Researcher: The target is a cellulase from Corallococcus sicarius: MTTALAMPASKRSSAAPLREPSDFNSGTSFTCNTKQPWAMNNTLSYGFAAASLAGKSESDVTCACYALKFTSGAVNGQTFVAQVINASMGAGSGENRFDLMIPGGGVGIFNGCQSQWRAPSDGWGARYGGVSSQSQCSQLPTQLQAGCNWRFGWFKNADNPTVTYRRVKCPAEIIARSVCKRKDE

The starting minibinder is: QLEVPDPNASARYLGRRPLSDDPDRIVDVYEVTLERDGRRDVFKVKVDVETGEIRGPHFSQIVRATPQ

This is the structural model for those sequences.
């Protein structure tokens, strides 16, 4: 049995208007988490992700920030700085990847949004794919609509685009929202 | 045991362990495979032993990444 490495201490936001799981183990669904992306300008957004990076353990990536520069699709050339708040250990492919936390996508196999948000049994929109247009973001709880609108706006409704990435110091704006700061920064 | 309500998905039990940042909280860890629309996705799901809460990444935007 593989023992999970100790995670750095993560802290909940002091403002928790709805129930949220713990920081490390809280991402019940990336399509309805209040940790959402937002635009800083037309070419830069901040947000959150899970990561599976070659040669990196869970403790290496937790609460670390990475600048993701998109290399495909309509978002090509735009930058997304993500703090990793969940580690997808053992993805099995050997391929580096991030799973971006964006509301309004499909709930997939397990509808983690039903108990937390009273989502429909197939989620908002299609079970796989979620809402299909920006106007459908109004179906989500108010707390999640900004990130859903961001998906269709700044993110241009991209579909699994490719990126290059590098480790960066976490912007203060991200830390303020996650309440997670690595000791080695 | 994890119920998998999608006929295109299956789960393989990987083991039980405490969470590192909350050792009183025990989880079961599963590897879930979904084969749908010509795509195969493999990911890990943690299930809280006490509450049954399912945790971990679900489908959103998976971005394949290359170091700069």
């Amino acid at each position: 049995m593989t023992t999970a490495l100790a995670m750095p201490a993560s802290k909940r936001s002091s403002a928790a208007p709805l129930r949220e799981p713990s920081d490390f183990n809280s991402g019940t669904s990336f399509t309805c988490n209040t940790k959402q992306p937002w635009a800083m300008n037309n070419t830069l957004s901040y947000g959150f992700a899970a990561a599976s990076l070659a040669g990196k353990s869970e403790s290496d990536v937790t609460c670390a920030c990475y600048a993701l520069k998109f290399t495909s699709g309509a978002v090509n050339g735009q930058t997304f700085v993500a703090q990793v708040i969940n580690a997808s250990m053992g993805a099995g492919s050997g391929e580096n990847r991030f799973d971006l936390m964006i509301p309004g996508g499909g709930v997939g196999i397990f509808n983690g949004c039903q108990s937390q948000w009273r989502a429909p049994s197939d989620g908002w929109g299609a079970r796989y794919g979620g809402v299909s247009s920006q106007s459908q973001c109004s179906q989500l709880p108010t707390q999640l609509q900004a990130g859903c609108n961001w998906r269709f706006g700044w993110f241009k409704n991209a579909d699994n685009p490719t990126v290059t990435y590098r480790r960066v110091k976490c912007p203060a704006e991200i830390i303020a929202r996650s309440v997670c700061k690595r000791k080695d920064e | 045991q994890l119920e998998v309500p999608d006929p295109n998905a299956s789960a393989r039990y990987l083991g039980r362990r405490p969470l590192s940042d909350d050792p009183d909280r025990i989880v079961d860890v599963y590897e879930v495979t979904l084969e749908r629309d010509g795509r195969r996705d493999v990911f890990k799901v943690k299930v809280d032993v006490e509450t049954g809460e399912i945790r971990g990444p679900h489908f959103s935007q998976i971005v394949r990444a290359t170091p700069q």

Modeller: All structures and binding effects discussed here are computed, not measured.

Researcher: What happens with Q61→N and A65→F in the binder?

Modeller: Predicted affinity falls, so the starting design remains the parent sequence. Binder Q61 hydrogen-bonds to the backbone of target A158 and N160, while binder A65 fits against target N96, F98 and Y165. Asparagine may be too short and phenylalanine too bulky, but the variant cannot be placed reliably on the target, so both ideas are guesses.

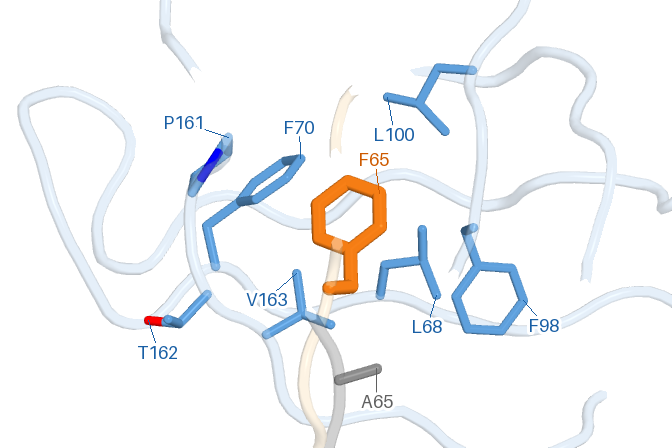
A65→F, with the old side chain in gray, the new in orange, and target residues including F98, L100 and V163 in blue. Only one of the repeated predictions is pictured each time, with dashes for its possible hydrogen bonds; some don't hold up in repeat predictions, and the text doesn't count them.

Researcher: What about D21→L with G56→H?

Modeller: This variant scores above the parent sequence, and both changes are kept. Binder D21 only grazes the target, whereas leucine rests against target F24, a plausible hydrophobic match. In another binder loop, H56 gains a backbone hydrogen bond with target G27, and binder S20 also bonds to target E58. Either change could supply the benefit.

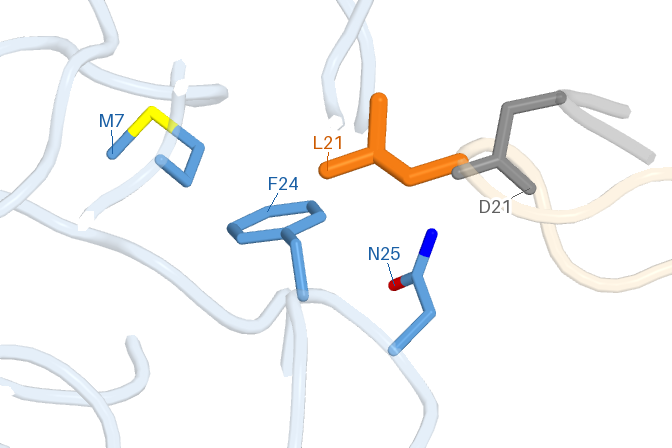
D21→L beside target M7, F24 and N25.

Researcher: And H56→N together with A65→Y?

Modeller: Predicted affinity decreases, and neither is retained. Binder N56 trades the bond to target G27 for bonds to T28 and N86. Tyrosine loses alanine's contact with target F98, and neighbouring binder T66 and P67 lose their interactions with target Y165. A large ring may disturb this strand, though its effect is not isolated.

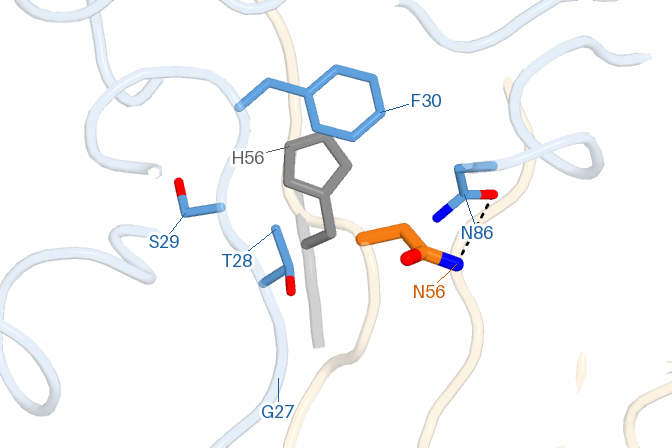
H56→N near target G27, T28 and N86.

Researcher: How do Q61→K and T66→V fare?

Modeller: The variant is expected to be a weaker binder and is dropped. Binder V66 preserves the backbone bonds to target V163 and Y165. Lysine, however, loses glutamine's hydrogen bonds to target L100 and N160 and brings a positive charge near target R151. Lost bonds and repulsion make it the likelier cause.

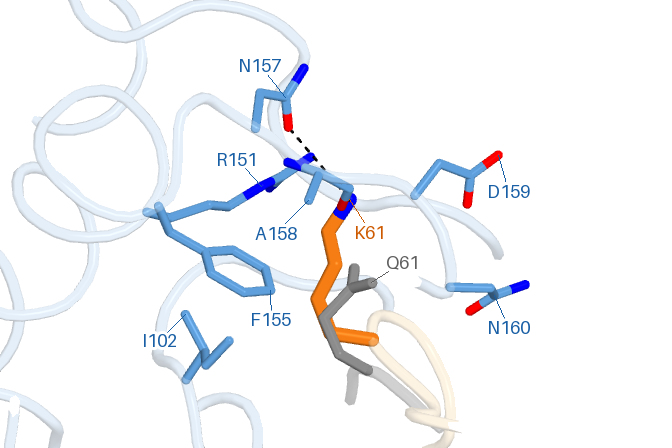
Q61→K among target I102, R151, F155 and A158.

Researcher: Suppose we combine L19→W and V63→A.

Modeller: Predicted affinity is about unchanged, and the parent sequence stays. Tryptophan only brushes target N25, which binder L19 lies against. Alanine keeps the backbone bond to target F98 and contact with V163, but gives up packing against F98, L100 and P161. The contacts do not explain why these losses cost so little.

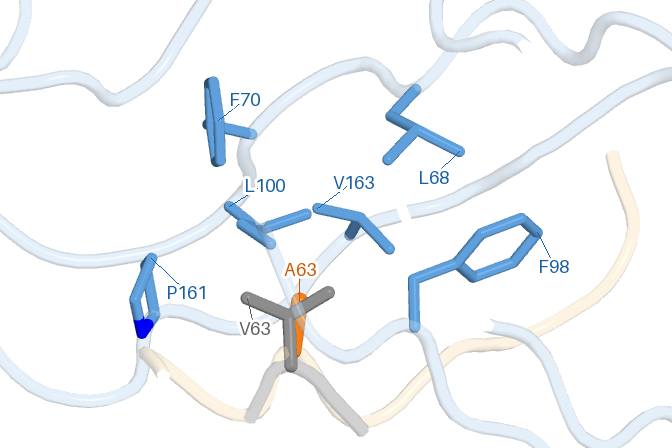
V63→A facing target F98, L100, P161 and V163.

Researcher: What do K44→L and V63→L do?

Modeller: Predicted affinity rises, and both enter the parent sequence. Binder L44 touches target S88 and M89 as lysine does, so an uncharged side chain may suit that spot. Binder L63 keeps its backbone bond to target F98, while its packing exchanges F98 for N160 and retains L100, P161 and V163. Binder L21 leaves target F24. The gain cannot be assigned to one leucine.

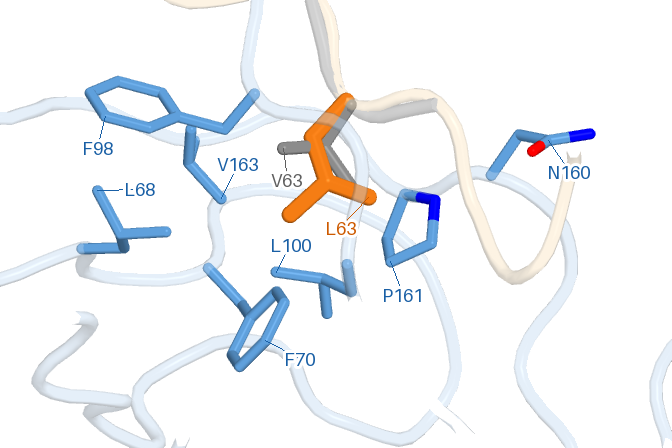
V63→L with target F98, L100, N160, P161 and V163.

Researcher: How about E3→W and P5→I, near the binder's N-terminus?

Modeller: That variant scores far below the parent sequence and is discarded. Binder position 3 hardly reaches target F110 with either side chain. Binder P5 sits against target I109 and F110, whereas isoleucine meets target A4 instead. The loop may be rearranging unfavourably, but either change could be responsible.

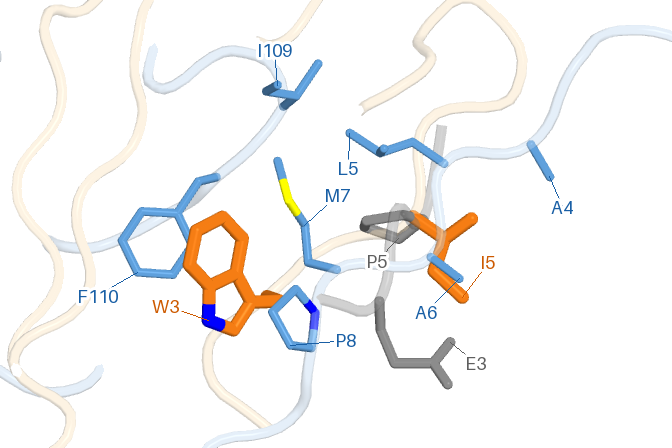
P5→I and E3→W, with target A4, I109 and F110.

Researcher: What does Q68→I do alone?

Modeller: It scores about level with the parent sequence and is not adopted. The binder's last residue loses its side-chain hydrogen bonds to target T164 and R166, yet still touches both and keeps its backbone bond to Y165. Those polar bonds may be dispensable, or offset by a new one between binder R55 and target N25.

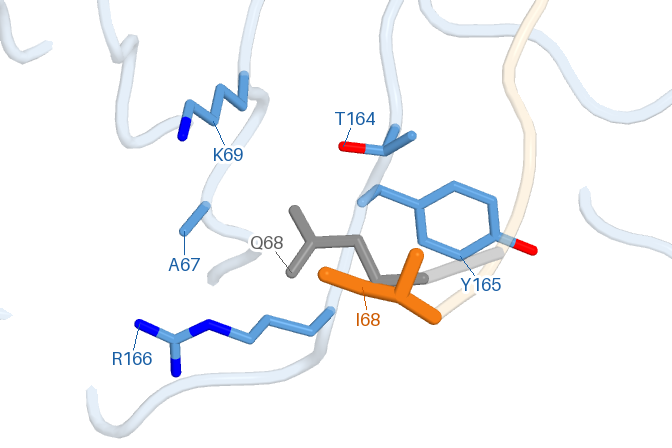
Q68→I alongside target T164, Y165 and R166.

Researcher: And S20→V?

Modeller: Predicted affinity increases, so valine is carried forward. In this binder loop, serine's hydrogen bond to target E58 gives way to packing against E58, S59 and T62. Binder R17 now forms a salt bridge with target E58, and binder L21 reaches target C63. Valine probably seats the loop more snugly while leaving the glutamate free for a charged partner.

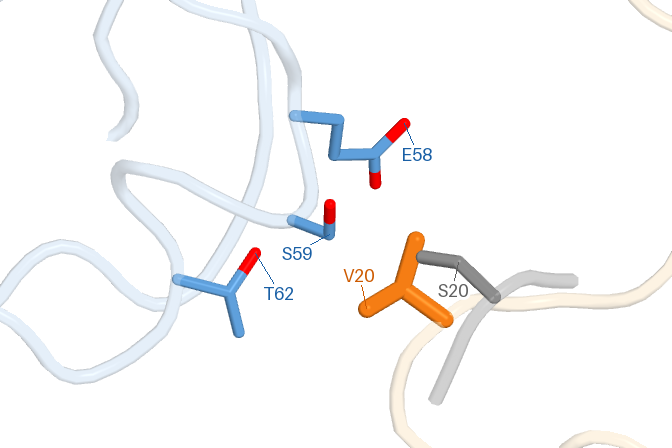
S20→V next to target E58, S59 and T62.

Researcher: What comes of P5→Q with H58→P?

Modeller: This variant is expected to be a stronger binder and becomes the parent sequence. Binder H58 only skims target F30, but proline nestles against F30, D99, L100 and M101. Nearby, binder H56 gains a hydrogen bond to the backbone of target T28. Binder Q5 has no stable partner, giving up target I109 and F110. That suggests the compact, rigid P58 drives the gain, although no variant tests it alone.

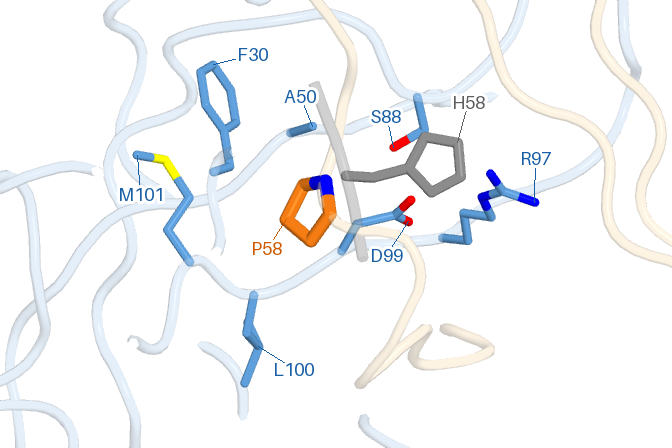
H58→P amid target F30, D99, L100 and M101.

Researcher: What is the effect of E53→I?

Modeller: Predicted affinity holds roughly steady, so glutamate stays. On its binder strand, E53 lies at the fringe of target residues F24 to G27. Isoleucine adds contact with target T28, apparently too peripheral to matter much.

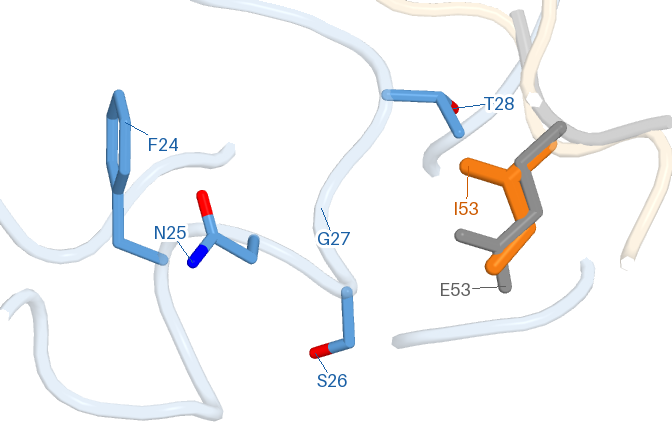
E53→I by the target stretch from F24 to T28.

Researcher: And F43→L paired with P67→L?

Modeller: Predicted affinity falls sharply, and both are rejected. Binder position 67 still touches target Y165, and position 43 makes only glancing contact either way. Around it, though, binder L44 loses its backbone bond to target S88, and binder K46 swaps a bond to target N86 for one to A87. F43 may help position that strand, but losing proline's rigidity could also contribute.

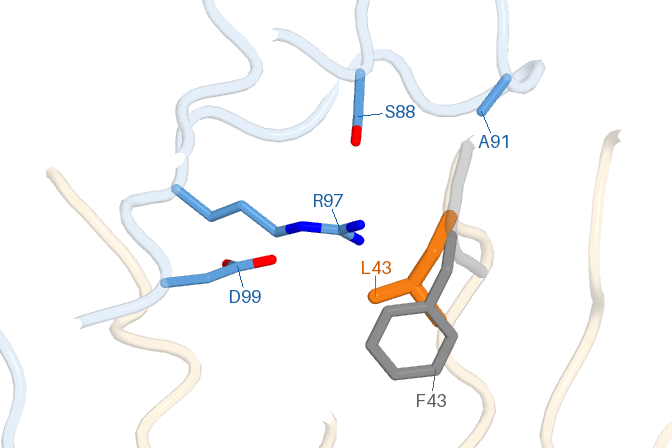
F43→L near target S88, A91, R97 and D99.

Researcher: How does the binder respond to R36→F and V45→A?

Modeller: It is expected to be a much weaker binder, so the parent sequence stands. Binder R36 lies against target Y128, while phenylalanine finds no lasting contact. Shrinking binder V45 nearly removes its contact with target F110. Binder F43 picks up that ring, but binder F59 loses it, and binder A9 leaves target I109. Both changes plausibly loosen the hold on this hydrophobic patch.

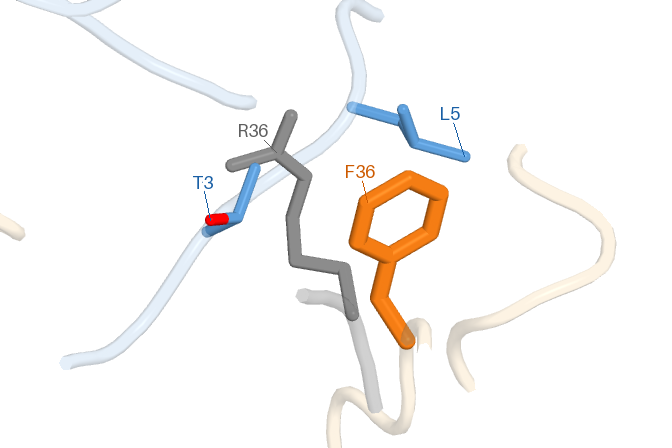
R36→F, with the old binder laid onto the new pose and target T3 and L5 drawn.

Researcher: What about R36→K by itself?

Modeller: It scores below the parent sequence, and arginine stays. Lysine still touches target Y128, and binder R64 even gains a salt bridge with target E95, so the contacts offer no clear explanation. Positive charge alone seems insufficient. Arginine's flat guanidinium group may suit the tyrosine ring better.

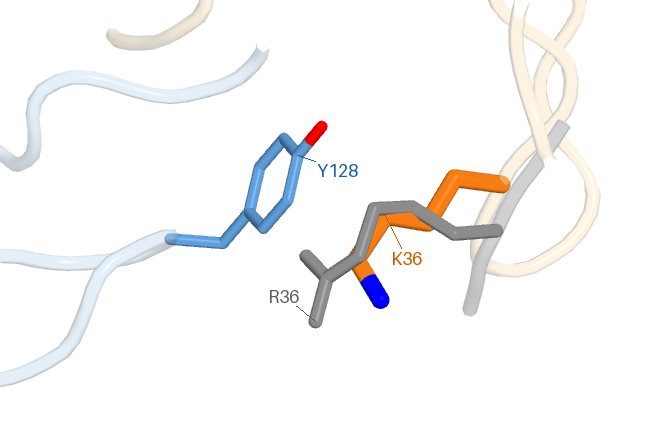
R36→K beside target Y128.

Researcher: What follows from E53→Q and L63→V?

Modeller: Predicted affinity decreases steeply, and neither is kept. Binder Q53 touches target T28, and V63 packs against target F98 again in place of N160. Binder H56, P58 and F59 lose interactions with target T28, L100 and F110, respectively. Since isoleucine is tolerated at 53, suspicion leans toward valine. Yet alanine at 63 costs little in an earlier pairing, so any preference for leucine probably depends on its surroundings.

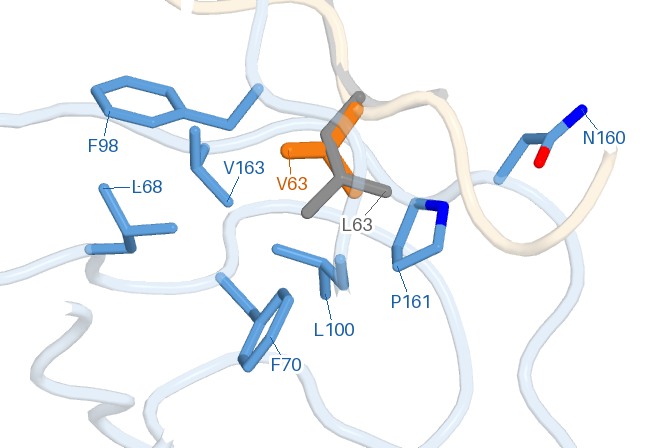
L63→V facing target F98, L100, N160 and V163.

Researcher: And V42→K with P67→Q?

Modeller: There is little difference in predicted affinity, and the parent sequence is unchanged. Binder position 42 bonds to target R97 through its backbone, which lysine can do equally well. Binder Q67 retains contact with target Y165, although binder Q68 loses its bond to target T164 and its packing against Y165. Proline thus appears inessential at 67, which points tentatively to F43→L in the earlier loss.

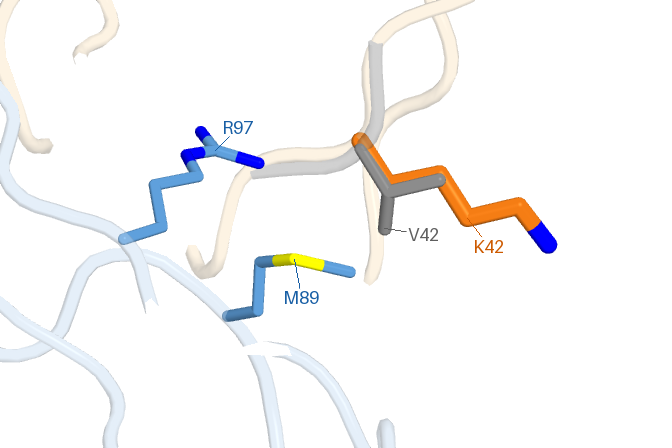
V42→K near target M89 and R97.

Researcher: What happens with P23→F and P57→L?

Modeller: The variant scores far below the parent sequence and is set aside. Binder position 23 goes from no stable contact to grazing target A6. Binder L57 adds target F30 and N86 to proline's contact with S88, but the binder shifts on the target. Its P58 loses target L100 and M101, and its H56 loses the bond to target T28. Replacing either proline may alter a loop shape that supports the fit.

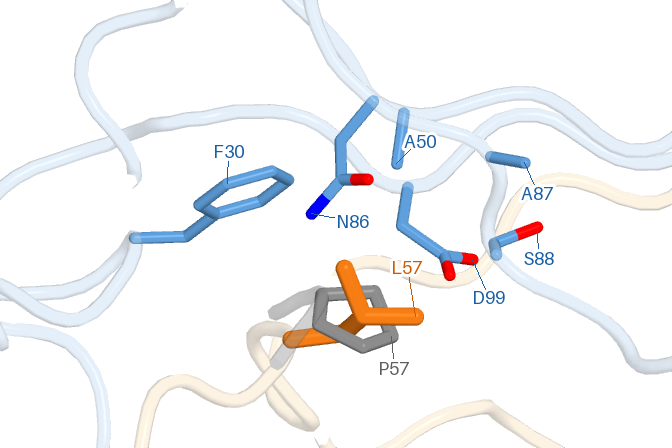
P57→L among target F30, N86 and S88.

Researcher: Which design comes out best overall?

Modeller: The one carrying P5→Q, S20→V, D21→L, K44→L, G56→H, H58→P and V63→L. It is expected to be a much stronger binder than the start, and its interface is modelled with confidence.

Its sequence is: QLEVQDPNASARYLGRRPLVLDPDRIVDVYEVTLERDGRRDVFLVKVDVETGEIRHPPFSQILRATPQ

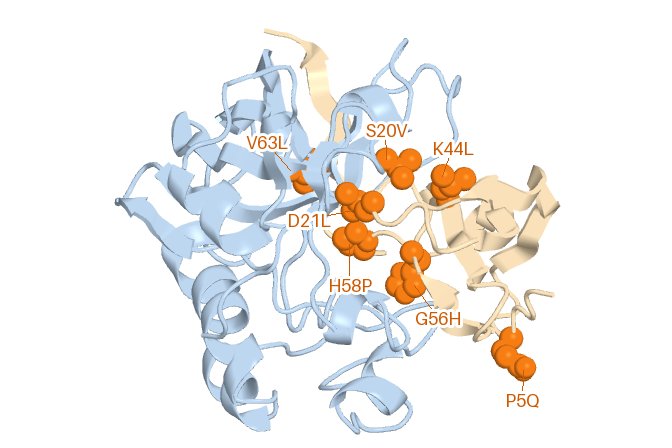
The whole final complex, with the target pale blue, the binder pale orange, and side chains that differ from the start as orange spheres.

Researcher: So what does this target want from a binder?

Modeller: The predictions favor a binder segment, from 61 to 68, whose backbone pairs with target N96, F98 and L100 on one side and V163 and Y165 on the other. Along it they favor a neutral, hydrogen-bonding glutamine at 61, leucine at 63 and a small alanine at 65. Target I109 and F110 call for hydrophobic cover from binder residues such as L34, V45 and F59, and target Y128 is best served by arginine at binder 36.

They also favor valine at binder 20 against target E58, S59 and T62, leucines at binder 21 and 44, and a binder loop of H56, P57 and P58. Binder positions 42, 53, 67 and 68 tolerate at least some substitution.

The models argue against lysine at binder 36 or 61, aromatic rings at 65, and casually replacing F43 or P57, whose modest contacts may hide a structural role. The preferences at 20 and 36 rest on single changes, while the others come from pairs and are less certain.